Student: The target is a CheY-like two-component response regulator from Cytophaga, possibly just one domain, and the binder is a 94-residue minibinder.

Target: MAIEFLLVDDDTDDSDLIFEVLKEMDSDVKYTYAMEGPEALTMLEKGYTPHIIFLDINMPGMNGWQCLTKLKSSDRSKDVPVIMYSTSSYPHEIEKAFQLGALAFFTKPNHYSLLKKNIQIVLEAVGTDNLKSLEKKVLDSITPSEKKP

Starting binder: MSAKELLAEKLDPVLEIIEEMIENAKNSEDKFYLYLIRREIKRYKKQKGDLEEQAKAIIKLQEIFENAQKEVDNKEIQELIKELEKLIKEVISQ

In silico complex, binder last:
Amino acid sequence: MAIEFLLVDDDTDDSDLIFEVLKEMDSDVKYTYAMEGPEALTMLEKGYTPHIIFLDINMPGMNGWQCLTKLKSSDRSKDVPVIMYSTSSYPHEIEKAFQLGALAFFTKPNHYSLLKKNIQIVLEAVGTDNLKSLEKKVLDSITPSEKKP
Amino acid sequence: MSAKELLAEKLDPVLEIIEEMIENAKNSEDKFYLYLIRREIKRYKKQKGDLEEQAKAIIKLQEIFENAQKEVDNKEIQELIKELEKLIKEVISQ
């Protein structure tokens, strides 16, 4: 069964990183990219139903918070899991993500091996219909041995 | 010309080299680190006049360099990192 990802991010470098890893993990994965929130909302309104959405916070125009709010207030998209995907993991942003209904919060990794691990965790949860394992999960970019703030 | 402006100018030819390396890269690990380096250079250049944000970009670059040096087995990327570290050090040590 093909797992369908939607990535909402105005930075094509970030989308290219995720797509390269998805292609290499030998998984039956389909992905779609939206450069801005309104584009993503239009896709869902027209009937596109991804298994999961990765949503960037810092986008021009409609930022990730505004986009998340709209996703969770629409009957067409409110049940689609959303993972906030950010370069930072400030406690206030993590709390805000969960208050607005995000499934999980992932910090964009600076290790290739960590990106692969994080994607594998998501693929396993979707593939085994166990999204509860991701509920309020926070994945940062720091390995346990480095423990940086 | 400030140290920050000097670094931004010296990074322009590095971005062109990185673009070529991305086009020629054959595996996802090499592309991952090249994309990260390109991203942080672009952020450094876009944050002109914002000292805190430019310092954050340099710190992230140094973290990326350390990770790439441990994971990447590509001599061209290792050489790129060494040249970037030298360039950053020359600017900061003024």
């Amino acid at each position: 069964m093909a797992i369908e990802f939607l990535l909402v991010d105005d930075d094509t470098d970030d989308s290219d990183l995720i797509f390269e890893v998805l292609k290499e993990m030998d998984s039956d994965v389909k992905y779609t990219y939206a450069m801005e929130g309104p584009e993503a909302l239009t896709m869902l309104e027209k009937g596109y139903t991804p298994h999961i959405i990765f949503l960037d916070i810092n986008m021009p125009g409609m930022n990730g918070w505004q986009c998340l709010t709209k996703l969770k207030s629409s009957d067409r998209s409110k049940d689609v899991p959303v993972i906030m995907y950010s370069t930072s993991s400030y406690p206030h942003e993590i709390e805000k993500a969960f208050q607005l209904g995000a499934l999980a919060f992932f910090t964009k990794p600076n290790h290739y091996s960590l990106l692969k691990k994080n994607i594998q965790i998501v693929l396993e949860a979707v593939g085994t219909d166990n999204l509860k394992s991701l509920e309020k999960k926070v994945l940062d970019s720091i390995t346990p041995s480095e423990k940086k703030p | 010309m400030s140290a920050k402006e000097l670094l931004a100018e010296k990074l322009d030819p590095v971005l062109e080299i990185i673009e070529e390396m991305i086009e020629n890269a054959k595996n996802s690990e090499d592309k991952f680190y090249l994309y990260l380096i390109r991203r942080e250079i672009k952020r450094y250049k876009k944050q002109k006049g914002d000292l805190e944000e430019q310092a954050k970009a340099i710190i992230k670059l140094q973290e990326i360099f350390e990770n790439a040096q441990k994971e990447v087995d590509n001599k061209e990327i290792q050489e790129l990192i060494k040249e970037l570290e030298k360039l950053i050090k020359e600017v900061i040590s003024q």

What is the site like?

Tutor: It combines an acidic stretch of the target, including D11, D13, D14, D16 and E20, with a patch around L17, H111, Y112 and L115. The binder presents its second and third helices. All structures and binding effects here are computed, not measured.

Student: What does E29K do? Binder E29 rests against target Y112.

Tutor: Predicted binding is stronger, so this mutant becomes the incumbent, the design to beat. Lysine keeps that contact, and binder F32 adds one with target P109. Positive charge may better suit this acidic target.

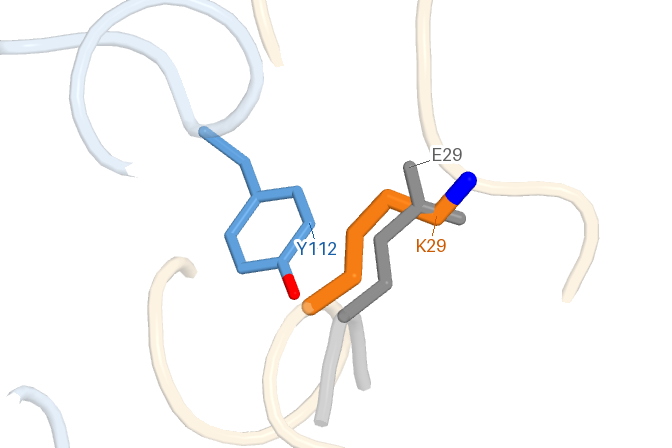
E29K beside target Y112, with the old side chain gray, the new one orange and target residues blue. Each close-up shows one of several predicted models, with close polar atoms joined by dashes; the discussion ignores those that don't recur across predictions.

Student: And F32Y? Binder F32 nestles among target L17, P109, N110, H111, Y112 and L115.

Tutor: Computed binding goes down sharply, and no reliable placement emerges. The added hydroxyl may be hard to accommodate, but there are no contacts to judge by.

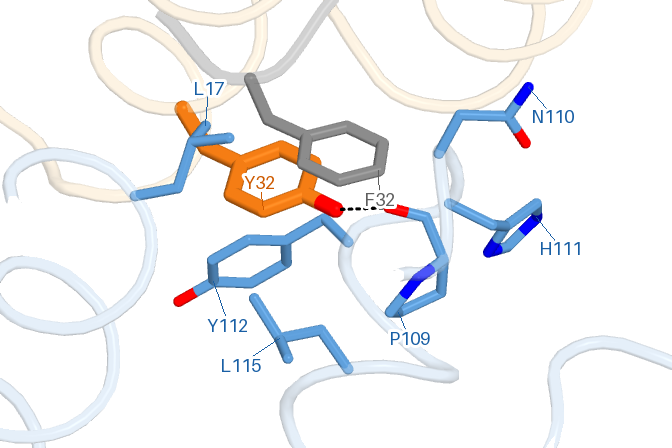
F32Y with target L17, P109, N110, H111, Y112 and L115.

Student: Binder R38 forms a salt bridge with target D13. What about R38K?

Tutor: It is predicted to diminish binding. Lysine keeps the bridge, and although binder F32 loses target P109, the contacts offer no clear explanation.

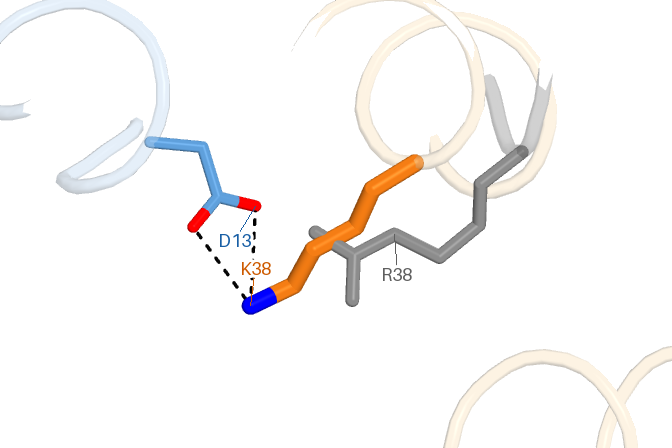
R38K beside target D13.

Student: How does F32L fare in phenylalanine's patch around target L17 and Y112?

Tutor: The modelled interaction gets weaker. Leucine reaches only those two residues, suggesting that it fills the space less well than a ring.

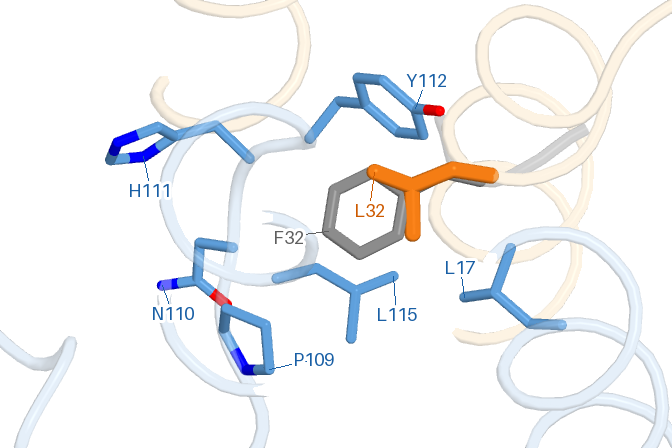
F32L with target L17, P109, N110, H111, Y112 and L115.

Student: On the third helix, binder E71 hydrogen-bonds to target S113 and the backbone of Y112. What happens with E71D?

Tutor: Predicted binding is weaker. Aspartate only grazes target H111 and Y112. Being shorter, it probably leaves a charge near the interface without hydrogen-bond partners.

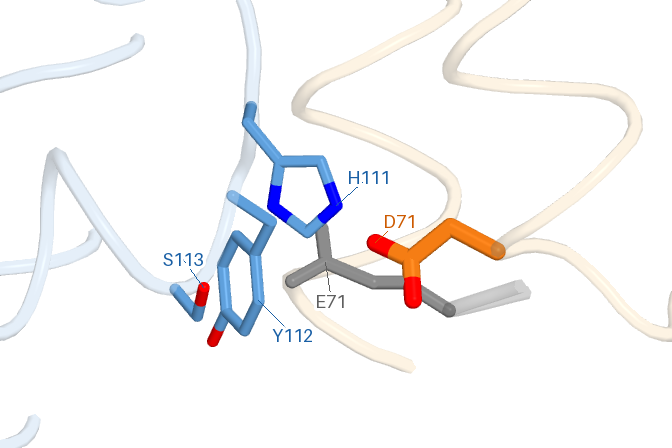
E71D near target H111, Y112 and S113.

Student: What about F32M, where the ring spans target L17, L115 and P109 through Y112?

Tutor: That swap is predicted to be very harmful. Methionine keeps target L17, Y112 and L115 and adds E20 and V21, but leaves P109 through H111. Binder S28 also loses target Y112. A flexible chain seems a poor substitute for the flat ring.

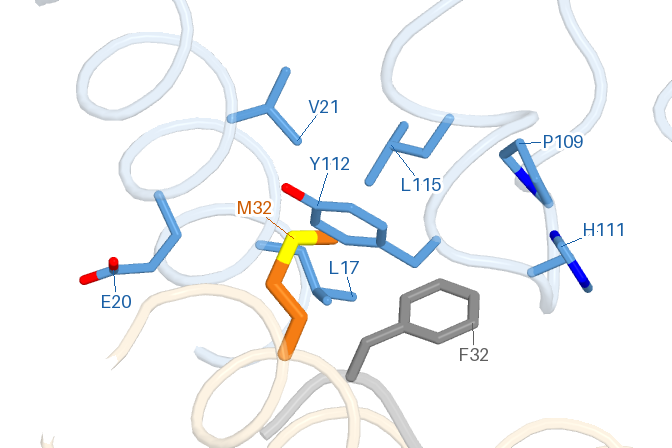
F32M with target L17, E20, V21, P109, H111, Y112 and L115.

Student: In the incumbent, binder K31 makes salt bridges with target D16 and E20. And K31R?

Tutor: Computed binding is about the same, so lysine stays. Arginine retains the E20 bridge, drops D16 and sits near the target's positive K23. Either long, basic side chain appears workable.

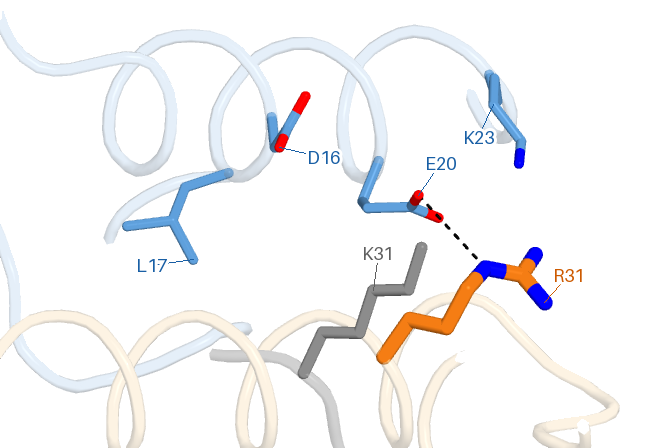
K31R with target D16, L17, E20 and K23.

Student: What does E71L do, given glutamate's hydrogen bonds to target Y112 and S113?

Tutor: It is predicted to boost binding, and the incumbent now carries E29K+E71L. Leucine lies against target H111, and the binder shifts: its S28 hydrogen-bonds to target E20, while its K31 loses the bridge there. Nonpolar contact and one less negative charge may outweigh the lost bonds.

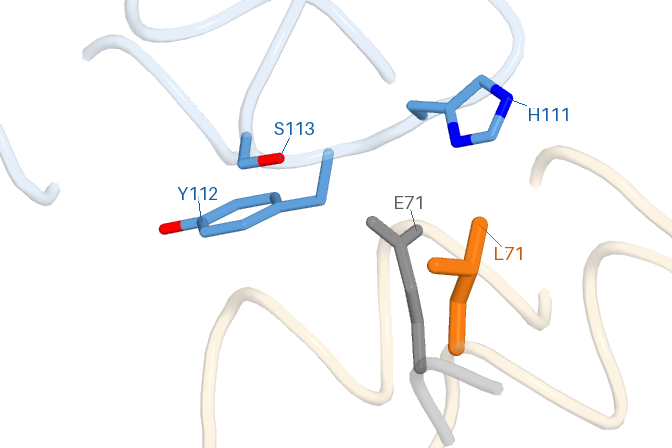
E71L near target H111, Y112 and S113.

Student: Binder Y33 leans on target Y112 and hydrogen-bonds to its backbone. How about Y33I?

Tutor: The modelled interaction gets much weaker. Isoleucine makes no lasting target contact, presumably because it lacks tyrosine's reach and hydroxyl.

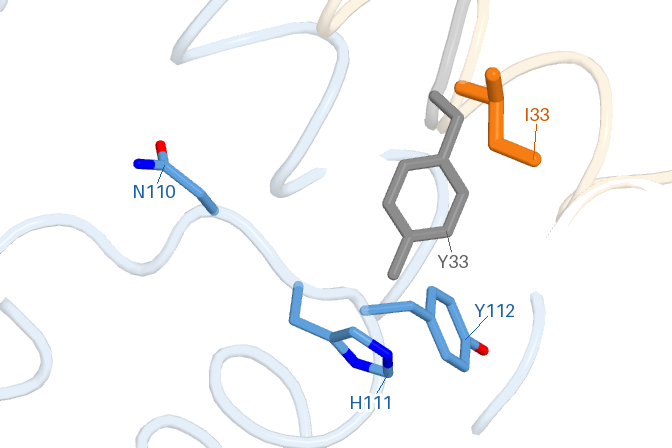
Y33I near target N110, H111 and Y112.

Student: And R43H? Binder R43 now pairs with target D11 and D14, though it lies near the positive K108.

Tutor: Computed binding goes down. Histidine offers just a hydrogen bond to D11. Shorter and mostly neutral, it likely cannot replace two salt bridges.

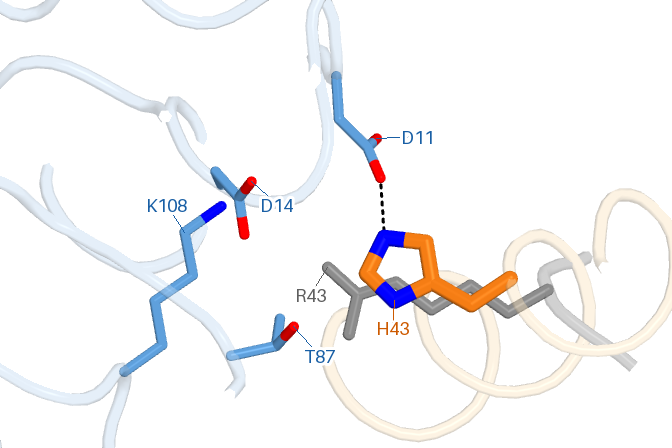
R43H with target D11, D14, T87 and K108.

Student: Binder K31 currently touches target E20, close to K23. What does K31N do?

Tutor: Predicted binding is far weaker. Asparagine still touches E20, but binder R43 loses its bridge to target D14, and binder R39 leaves target L17. Since arginine is tolerated at 31, length or positive charge may matter even without a direct bridge.

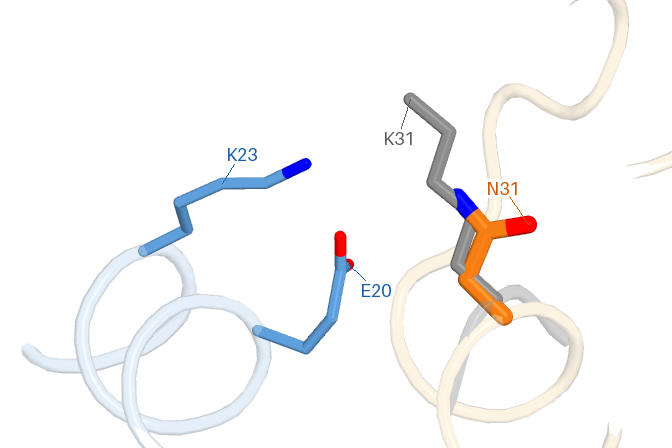
K31N beside target E20 and K23.

Student: Binder Y35 lies across target D16, L17 and E20. What about Y35H?

Tutor: This swap is predicted to be helpful, giving an incumbent with E29K+E71L+Y35H. Histidine keeps D16 and L17 and hydrogen-bonds to target D13, while binder K42 gains a salt bridge with target D11. A smaller polar ring may fit this acidic surface better.

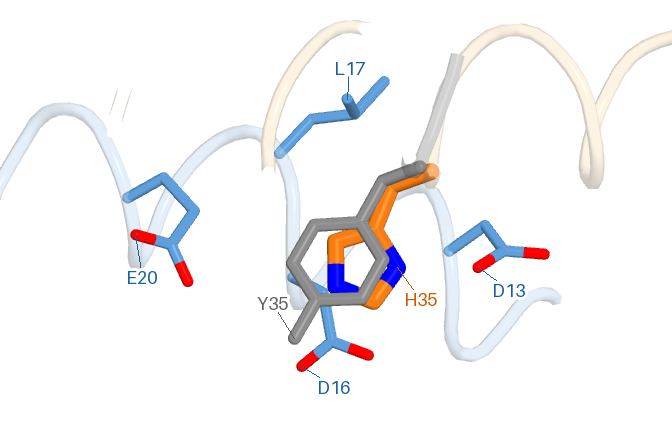
Y35H with target D13, D16, L17 and E20.

Student: How does S28H fare? Binder S28 hydrogen-bonds to target E20.

Tutor: Computed binding hardly moves, so serine remains. Histidine keeps that bond and also touches target K23 and E24, but the extra contact apparently adds little.

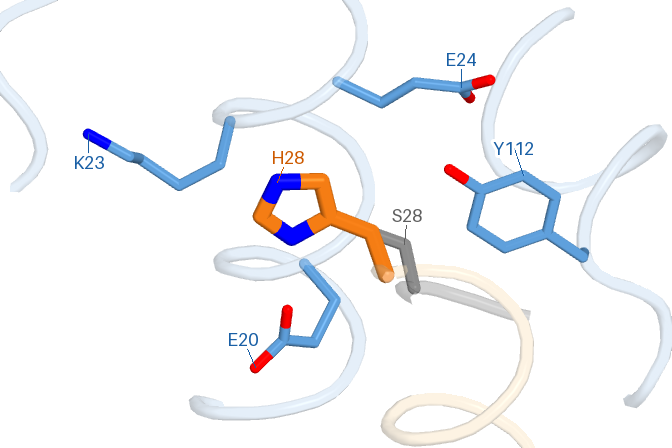
S28H with target E20, K23, E24 and Y112.

Student: And K46R, where the binder's lysine just brushes target D10?

Tutor: It is predicted to be harmless but no help, and is not kept. Arginine merely skims target D11, so the position seems too peripheral to matter much.

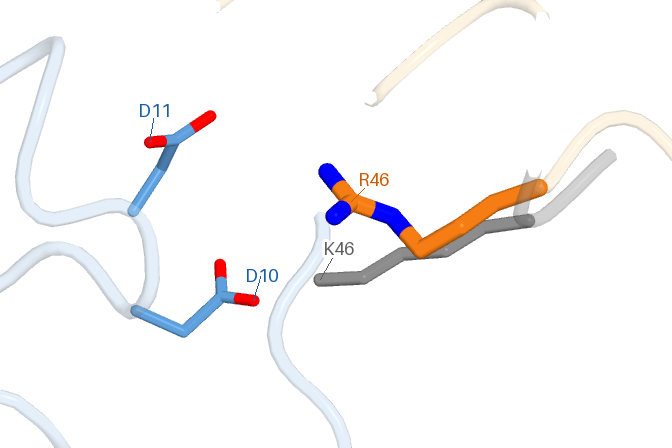
K46R near target D10 and D11.

Student: What does F32Y do in this incumbent, where binder F32 contacts target L17, H111, Y112 and L115?

Tutor: Predicted binding is weaker, though the drop is smaller than before. Tyrosine keeps those contacts and hydrogen-bonds to the target backbone at P109 and H111, while binder H35 sits less snugly against target D13. The new bonds may not repay the cost of burying a hydroxyl.

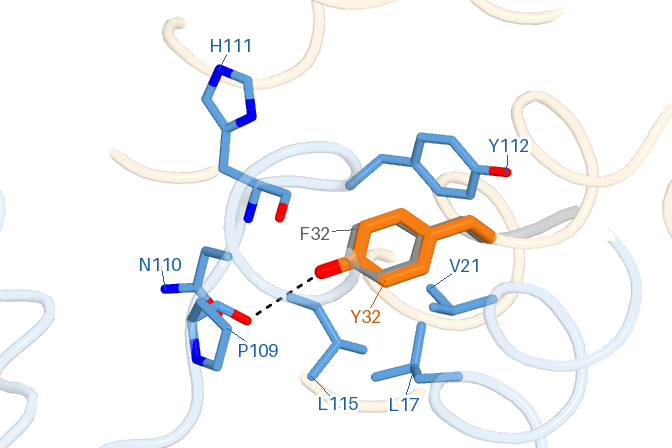
F32Y with target L17, V21, P109, N110, H111, Y112 and L115.

Student: What about R38V? Binder R38 still has its salt bridge to target D13.

Tutor: The modelled interaction is essentially unchanged, and arginine stays. Valine scarcely reaches D13, and binder H35 loses its bond there. Binder K42 gives up its bridge to target D11 while binder R43 gains one. The bridge at 38 looks dispensable here, which leaves lysine's earlier setback unexplained.

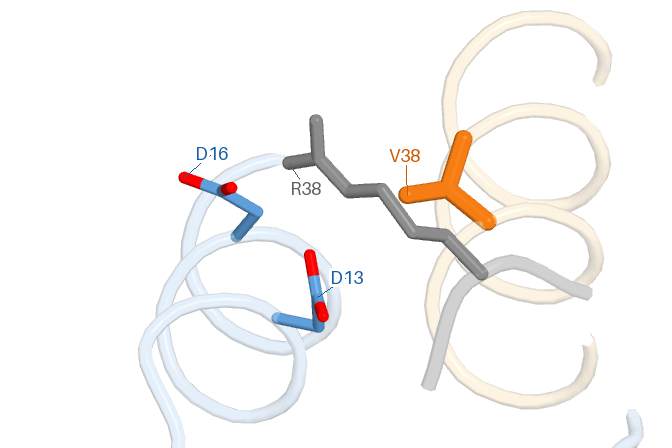
R38V near target D13 and D16.

Student: Which design comes out best overall?

Tutor: The one with E29K+Y35H+E71L, whose predicted binding is far stronger than the starting binder's, with a confidently modelled interface.

Its sequence: MSAKELLAEKLDPVLEIIEEMIENAKNSKDKFYLHLIRREIKRYKKQKGDLEEQAKAIIKLQEIFENAQKLVDNKEIQELIKELEKLIKEVISQ

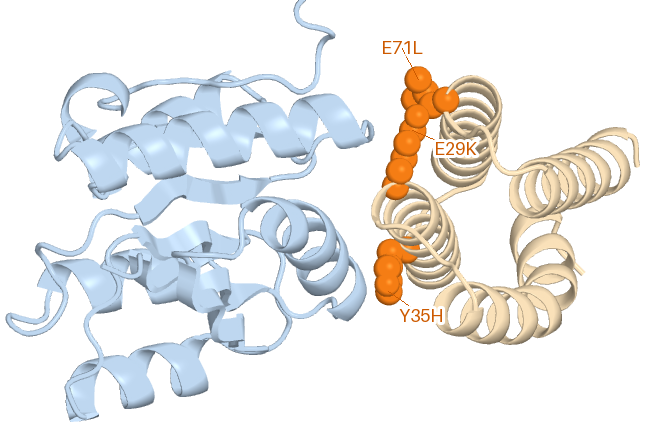
The final complex, with the target pale blue, the binder pale orange and the side chains that differ from the start as orange spheres.

Student: So what does this target want from a binder?

Tutor: The predictions favor two aromatic anchors on the binder: F32 against target L17, H111, Y112 and L115, and Y33 reaching the target's Y112 backbone. Beside them, they prefer lysine to glutamate at 29, and leucine to either acid at 71, against target H111.

Along the acidic stretch, they favor histidine at binder position 35 near target D13, a long basic side chain at 31 near target E20, and arginine at 43 near target D14. Binder R39 and K42 also form salt bridges, but neither is tested by a swap. Binder positions 28, 38 and 46 show some tolerance, although lysine at 38 is predicted to be harmful.

The predictions argue against leucine, methionine or tyrosine at 32, against losing the tyrosine at 33, and against short, neutral replacements at 31 and 43.